# Tuning a minibinder against a phosphohistidine phosphatase

The target was a phosphohistidine phosphatase from Candidatus Marinarcus aquaticus, possibly just one domain of it.

Target sequence: MMLELFLIRHAKSSWKDLTLDDFERPLNKRGKYSALFMSEKLLKKAAIPDMILCSPAKRAKATSKPFCKTLKVSNIHFDPLIYEASMHDLYTMIKQISPSHKKVFLIGHNPELNALAYELVQHQENIPTCGIVHIQFHTQLWENVTQECAKKVNFYFPKQYNDFFDYF

The starting design was a helical minibinder of 68 residues: MEDLTPVEFARAFAALYRQLRRYVSPEAARRLQREFRAAWDLPDGKAGRELARILRRFQREVRRARRQ

Backbone model:
Amino acid sequence: MMLELFLIRHAKSSWKDLTLDDFERPLNKRGKYSALFMSEKLLKKAAIPDMILCSPAKRAKATSKPFCKTLKVSNIHFDPLIYEASMHDLYTMIKQISPSHKKVFLIGHNPELNALAYELVQHQENIPTCGIVHIQFHTQLWENVTQECAKKVNFYFPKQYNDFFDYF
Amino acid sequence: MEDLTPVEFARAFAALYRQLRRYVSPEAARRLQREFRAAWDLPDGKAGRELARILRRFQREVRRARRQ
Repeated sequence: MMLELFLIRHAKSSWKDLTLDDFERPLNKRGKYSALFMSEKLLKKAAIPDMILCSPAKRAKATSKPFCKTLKVSNIHFDPLIYEASMHDLYTMIKQISPSHKKVFLIGHNPELNALAYELVQHQENIPTCGIVHIQFHTQLWENVTQECAKKVNFYFPKQYNDFFDYF
Repeated sequence: MEDLTPVEFARAFAALYRQLRRYVSPEAARRLQREFRAAWDLPDGKAGRELARILRRFQREVRRARRQ
């Protein structure tokens, strides 16, 4: 039995309004499209999570909407800790996930996701906006996840797909 | 300063941030974190120099805080 974690960086944000607090910075048009595009790619892979953990920042919330709609997921939690977390805080939070959830999406921010993906599976590539690192753990309890039981299954990102460019 | 890869910057930041939180207020640490995140989102070609500048400042802040 395995646990699965999808590390998802929020989609591309807009810098058009420089008076906004960082927390309130929205997605740009490309970002909105990217989130929908990647949600449809995950649907094709039947990657349906039991739970989504998401930063409450506006750009992350907006990224989550197409994932929830396309994958028909209602079990989403917006946790301020994800916005404020260090990489080490995220690792601790993952260990606290209930074992009733086997496939979990975590929608968060760089640089923390880059550091966490390296820590867990030695992922050495930058995670671009709306990029997704898919990790499996060979354990039954989230409290026991470590690099020793972790395997990178795949890394998905919008520019990896030829049909992403059909709309640009 | 030498070119770091994006993952090398992320790991360096995580290590320094962990140390910094031992010496400064939570609010000060979060403010610096948000600055590093904003630099991370800069357009291509600008992020590396700005990330290096901010990392050097974090290193100085940790050294100063440890001396006090």

The target's site included a patch around Pro111, Asn114, Ala115 and Tyr118, a largely polar stretch from Tyr83 to Asp89, and a loop carrying Trp15. The binder's first two helices lay across it. Every structure here was computed and every effect came from comparing modelled interfaces, so nothing was measured.

## Packing along the two helices

Trial 1 changed binder Val7 to Tyr, and the binder was predicted to hold the target far less firmly. In helix 1, the valine had rested against target Tyr118, Gln124 and Glu125. The variant could not be placed reliably, which suggested that a large ring did not fit there.

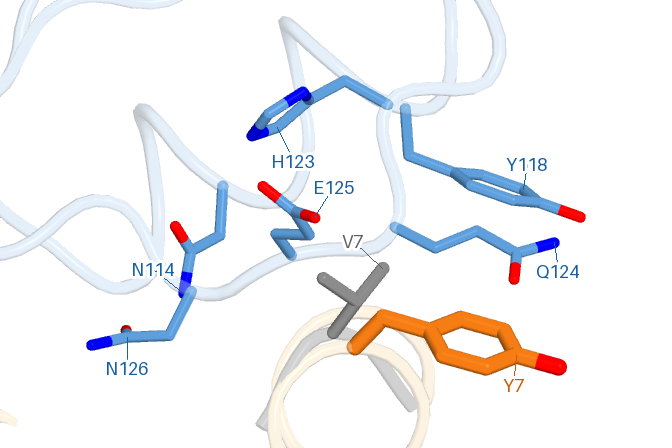
Val7 to Tyr near target Tyr118, Gln124 and Glu125, with the old side chain gray, the new one orange and target residues blue. Only one of the repeated predictions is pictured each time, with dashes for its possible hydrogen bonds; the discussion ignores those that don't recur across predictions.

Trial 2 combined Phe36 to Tyr with Arg37 to Leu in helix 2, and much of the predicted affinity was lost. Phe36 had covered target Pro111. Arg37 had hydrogen-bonded to the backbone of target Tyr83, leaned on His109 and formed a salt bridge with Glu112. Leucine can make neither polar interaction, but with two changes and no dependable pose, the blame could not be assigned.

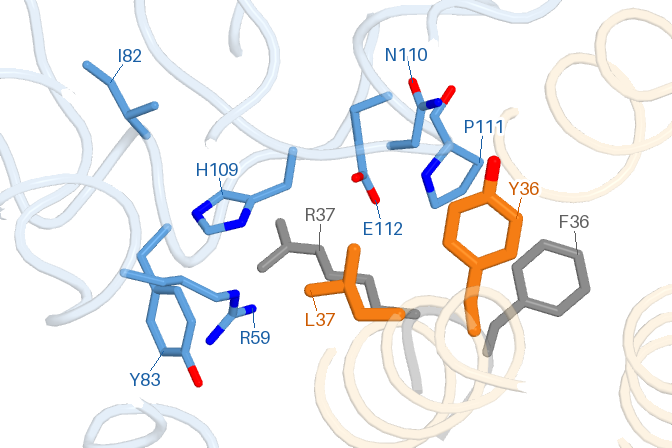
Phe36 to Tyr and Arg37 to Leu, laid onto the earlier pose near target Tyr83, His109, Pro111 and Glu112.

In trial 3, introducing Tyr17 to Ile into helix 1 produced a loss in modelled binding. The tyrosine had lain against target Ser86, which isoleucine only grazed. Despite gains elsewhere, binder Gln33 lost its hydrogen bond to target Glu112, and binder Phe36 came off target Pro111. The shorter side chain may have let the binder settle differently.

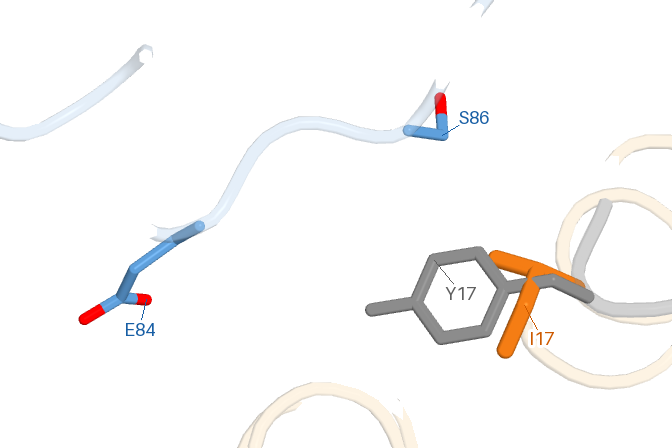
Tyr17 to Ile beside target Glu84 and Ser86.

Trial 4, Phe36 to Leu alone, likely made a much looser binder, and no trustworthy pose emerged. Aromatic rings stack well against proline, so leucine probably lacked the broad, flat face that had suited target Pro111.

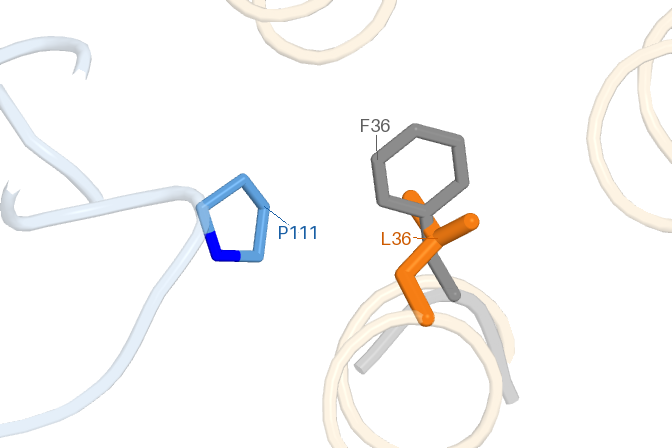
Phe36 to Leu beside target Pro111.

## The loop near target Trp15

Trial 5 paired Leu42 to Arg with Arg57 to Glu, and the variant was predicted to bind about as well as the best design so far. Leu42, in the loop after helix 2, had made no steady target contact, whereas arginine reached target Trp15. Meanwhile, binder Asp41 lost its salt bridge to target Arg25, perhaps offsetting that gain. Position 57, in helix 3, had no lasting contact either way. The starting design was kept.

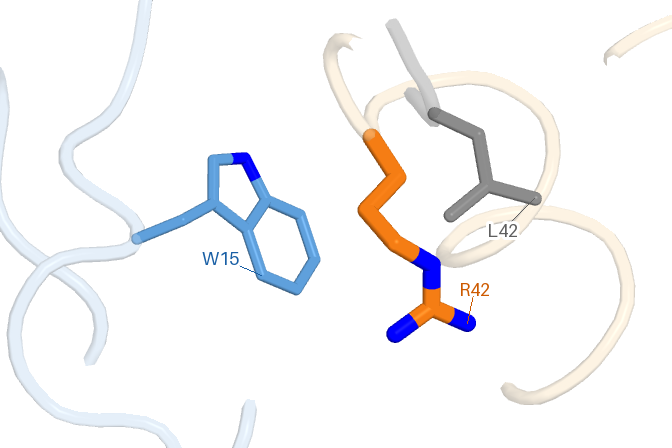
Leu42 to Arg beside target Trp15.

## Helix 1 against target Tyr118

With Val7 to Lys in trial 6, the binder was expected to hold the target far less firmly, and its placement became uncertain. Although target Glu125 offered an opposite charge nearby, a long, charged chain apparently could not replace valine's compact fit.

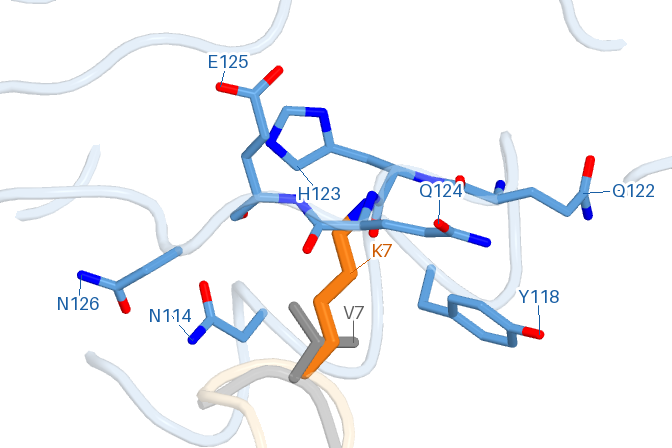
Val7 to Lys, laid onto the earlier pose near target Tyr118, Gln124 and Glu125.

Trial 7 made Val7 to Ile together with Arg11 to Tyr, and predicted affinity fell. Ile7 kept target Tyr118 and Gln124 but traded Glu125 for Asn114. Tyr11 touched target Tyr118 as the arginine had, and added a hydrogen bond to Glu119. However, binder Ala10 lost target Asn114, and binder Ala14 lost target Met87. The added bulk may have nudged helix 1 away, though neither change was tested alone.

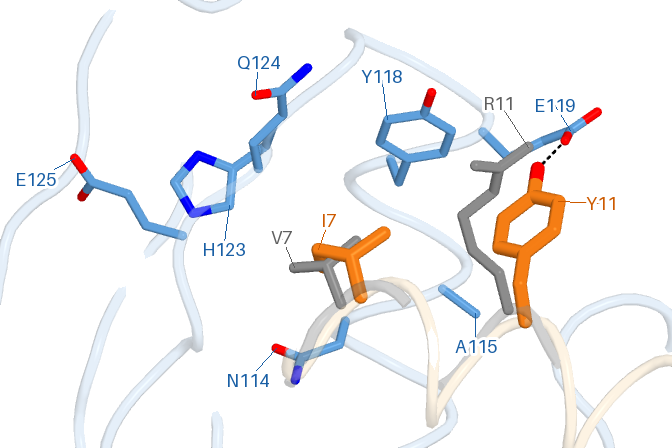
Val7 to Ile and Arg11 to Tyr near target Asn114, Tyr118, Glu119 and Gln124.

## Helix 2 beside target Glu84

In trial 8, Gln33 to Arg produced a loss in computed binding. The glutamine had hydrogen-bonded to target Glu112 and the backbone of Ala85. Arginine turned instead to target Glu84, making a salt bridge and a backbone hydrogen bond, and binder Arg34 paired with that glutamate too. Binder Ala14 again lost target Met87. The new, probably exposed, charge pairs seemed a poor trade for glutamine's link between two parts of the site.

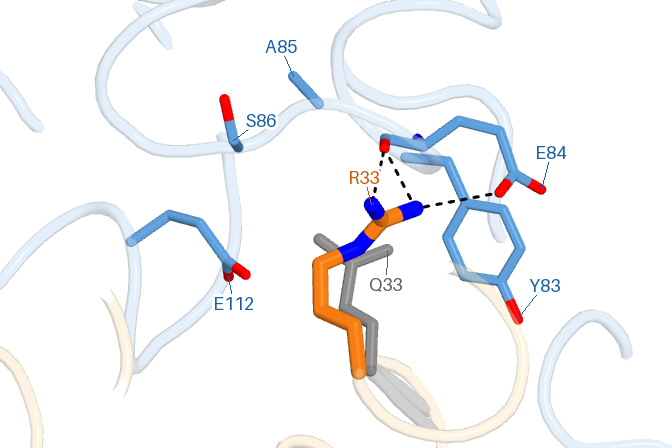
Gln33 to Arg near target Glu84, Ala85 and Glu112.

## Helix 1 over target Pro111 and Asn114

Trial 9, Ala10 to Lys with Arg21 to Lys, likely made a far looser binder. Ala10 had nestled against target Pro111, Asn114 and Ala115, while Arg21 had formed a salt bridge with target Asp89. No reliable pose was found. Since position 21 kept its charge, crowding at position 10 was the more plausible cause, though unproven.

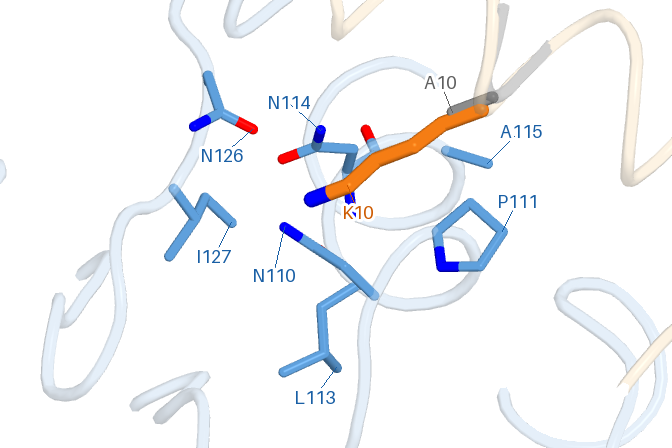
Ala10 to Lys, laid onto the earlier pose near target Pro111, Asn114 and Ala115.

Trial 10 combined Ala10 to Leu with Arg11 to Lys, and against the best design so far this was probably a much weaker binder. It also lacked a convincing pose. Leucine may have been too large for alanine's niche, although replacing Arg11, which had lain along target Tyr118, could have contributed.

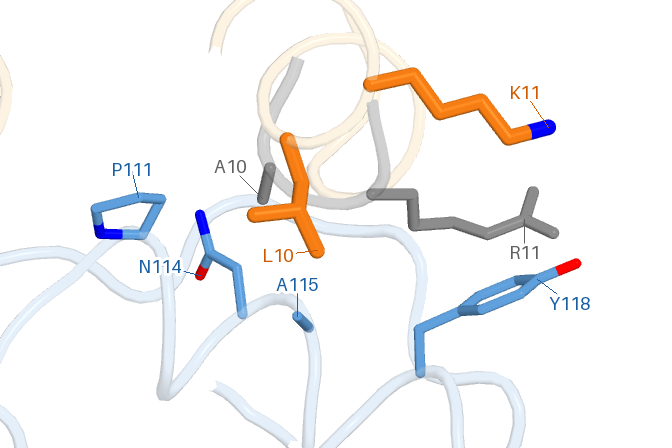
Ala10 to Leu and Arg11 to Lys near target Pro111, Asn114, Ala115 and Tyr118.

With Ala10 to Ser and Leu42 to Arg in trial 11, the binder was predicted to hold the target more firmly. Serine kept alanine's contacts and added a hydrogen bond to target Asn114, apparently being small enough to fit. As in trial 5, Arg42 met target Trp15 while binder Asp41 lost target Arg25. That earlier tie pointed toward the serine as the useful change, but Arg57 to Glu had clouded the comparison. Both changes were carried forward.

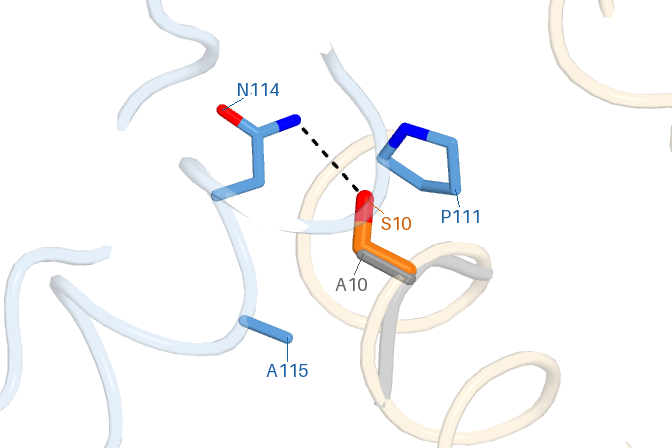
Ala10 to Ser beside target Pro111, Asn114 and Ala115.

## Helix 2 against target Tyr83 and Glu112

As a result of Arg37 to Lys in trial 12, predicted affinity dropped below that of the new best design so far. Lysine kept the target contacts with the Tyr83 backbone, His109 and Glu112, and it avoided arginine's close approach to the like-charged target Arg59. The contacts therefore did not explain the loss. Arginine's flat guanidinium group may simply have suited the space better.

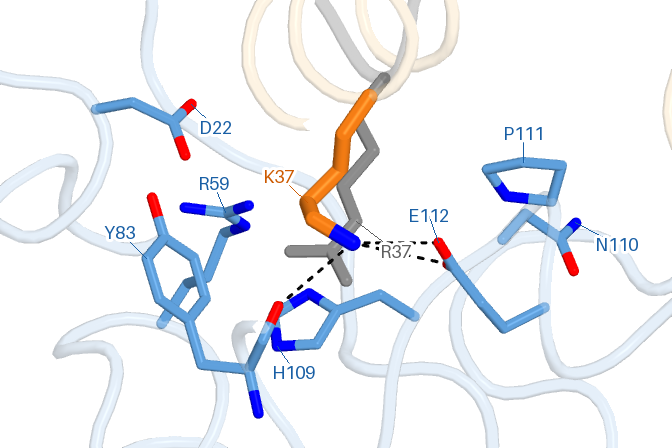
Arg37 to Lys near target Arg59, Tyr83, His109 and Glu112.

In trial 13, Arg37 to Asn produced a large loss in modelled binding. Asparagine touched target Pro111 and hydrogen-bonded to Glu112, but the salt bridge and the contacts with target Tyr83 and His109 were gone. The position appeared to need both reach and positive charge.

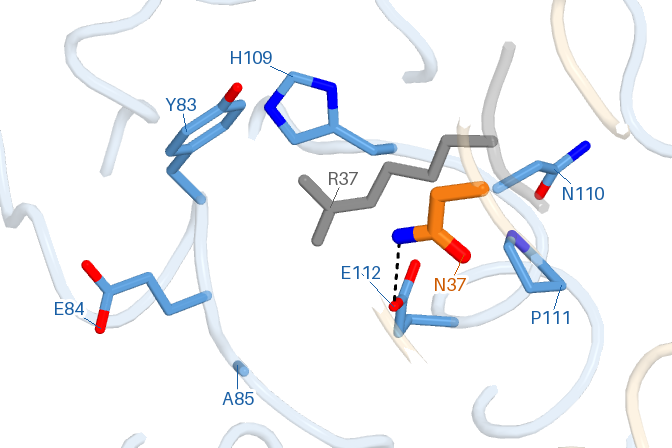
Arg37 to Asn near target Tyr83, His109, Pro111 and Glu112.

Trial 14, Arg37 to Glu with Arg42 to Met, likely made the binder far looser and left its pose unresolved. Reversing the charge beside target Glu112 would turn attraction into repulsion, consistent with the other results at position 37. The effect of methionine near target Trp15 could not be separated out.

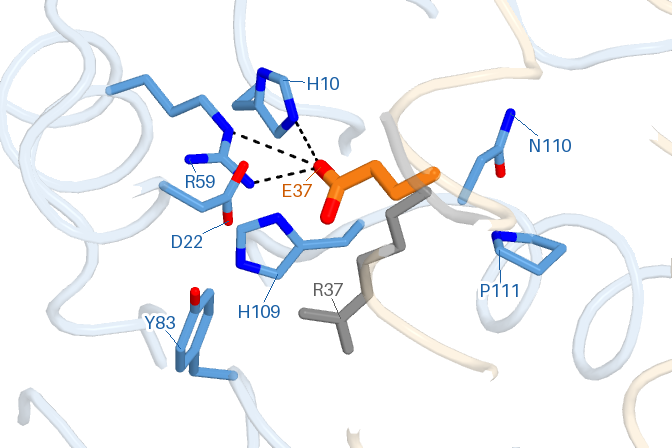
Arg37 to Glu near target Arg59, Tyr83 and His109.

## Loop position 42 and helix 1

In trial 15, the Arg42 to Phe variant was probably a stronger binder than the best design so far. Both side chains touched target Trp15, but phenylalanine offered an uncharged ring that may have suited the indole better. Further off, binder Phe13 gained contact with target Glu112, and binder Tyr17 and Gln33 hydrogen-bonded to the backbone of target Glu84. That Gln33 bond had also appeared in variants predicted to be weaker, so it was no explanation by itself. Phe42 was carried forward.

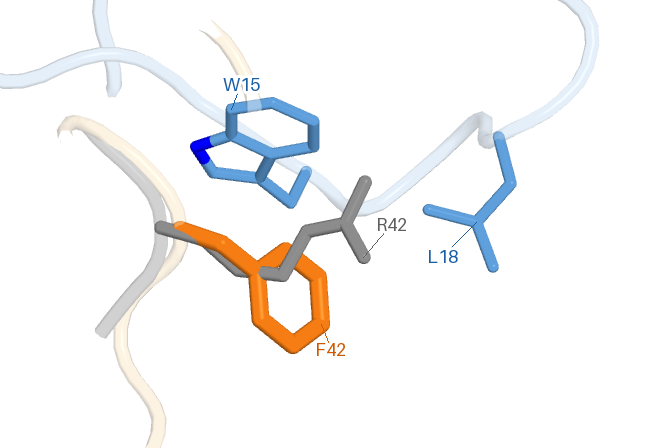
Arg42 to Phe beside target Trp15 and Leu18.

With Phe42 to Gln in trial 16, the binder was expected to hold the target less firmly. Glutamine still touched target Trp15, but the distant gains of trial 15 disappeared. New target contacts from binder Trp40, and the restored salt bridge from binder Asp41 to target Arg25, did not compensate. Merely reaching the tryptophan seemed less valuable than meeting it with a ring.

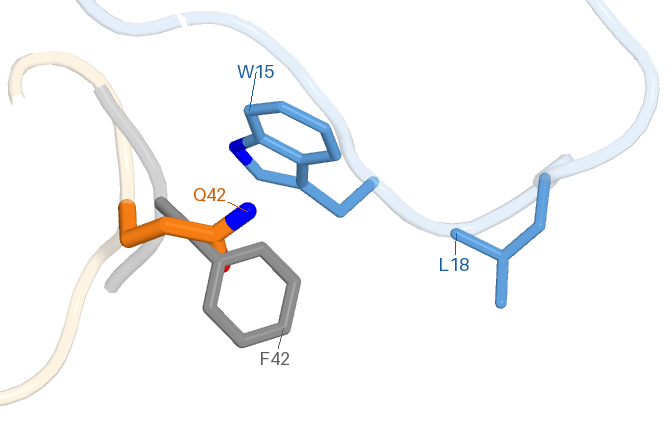
Phe42 to Gln beside target Trp15 and Leu18.

Trial 17 combined Ser10 to Leu with Arg21 to Gln, and predicted affinity fell sharply, with no credible pose remaining. Leucine could not make serine's hydrogen bond to target Asn114, and glutamine could not form a salt bridge with target Asp89. Either might have mattered, though every variant with a large residue at position 10 had fared similarly.

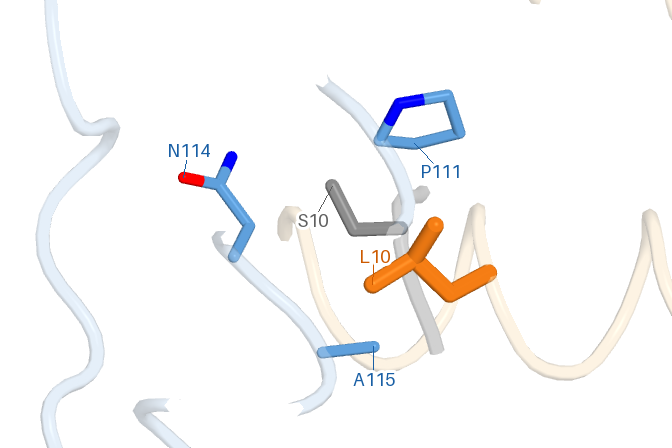
Ser10 to Leu beside target Pro111, Asn114 and Ala115.

## What this target wants from a binder

The best design overall came from trial 15, and it differed from the start by Ala10 to Ser and Leu42 to Phe. It had a confidently modelled interface and was predicted to bind far better than the starting design.

Final sequence: MEDLTPVEFSRAFAALYRQLRRYVSPEAARRLQREFRAAWDFPDGKAGRELARILRRFQREVRRARRQ

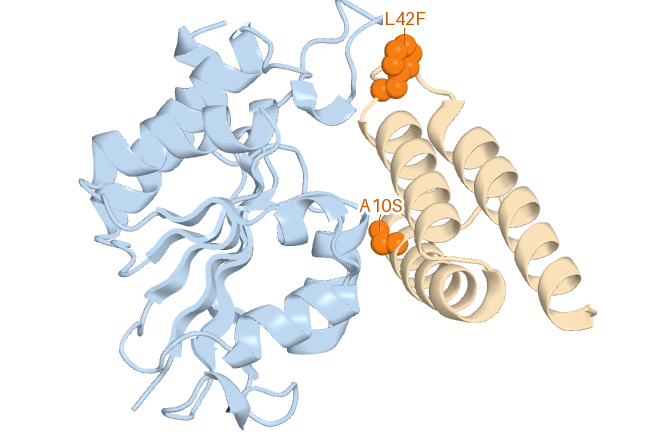
The final complex, with the target pale blue, the binder pale orange and the side chains that differ from the start as orange spheres.

On helix 1, the predictions favored compact side chains at two positions: Val7 against target Tyr118, and a small residue at 10, with serine able to hydrogen-bond to target Asn114. They also favored aromatic rings at three: Tyr17 by target Ser86, Phe36 over target Pro111 and Phe42 against target Trp15.

Among the polar contacts, they favored binder Gln33 linking the target's Ala85 backbone to Glu112, and binder Arg37 spanning the target's Tyr83 backbone and Glu112, where even lysine fell short. Binder Arg11 and Arg21 were retained, but neither was ever changed alone.

The predictions argued against bulk at binder positions 7 and 10, against replacing those rings with nonaromatic side chains, and against removing the positive charge at 37. An extra salt bridge or hydrogen bond was not enough to improve modelled binding when it came at the cost of the existing fit.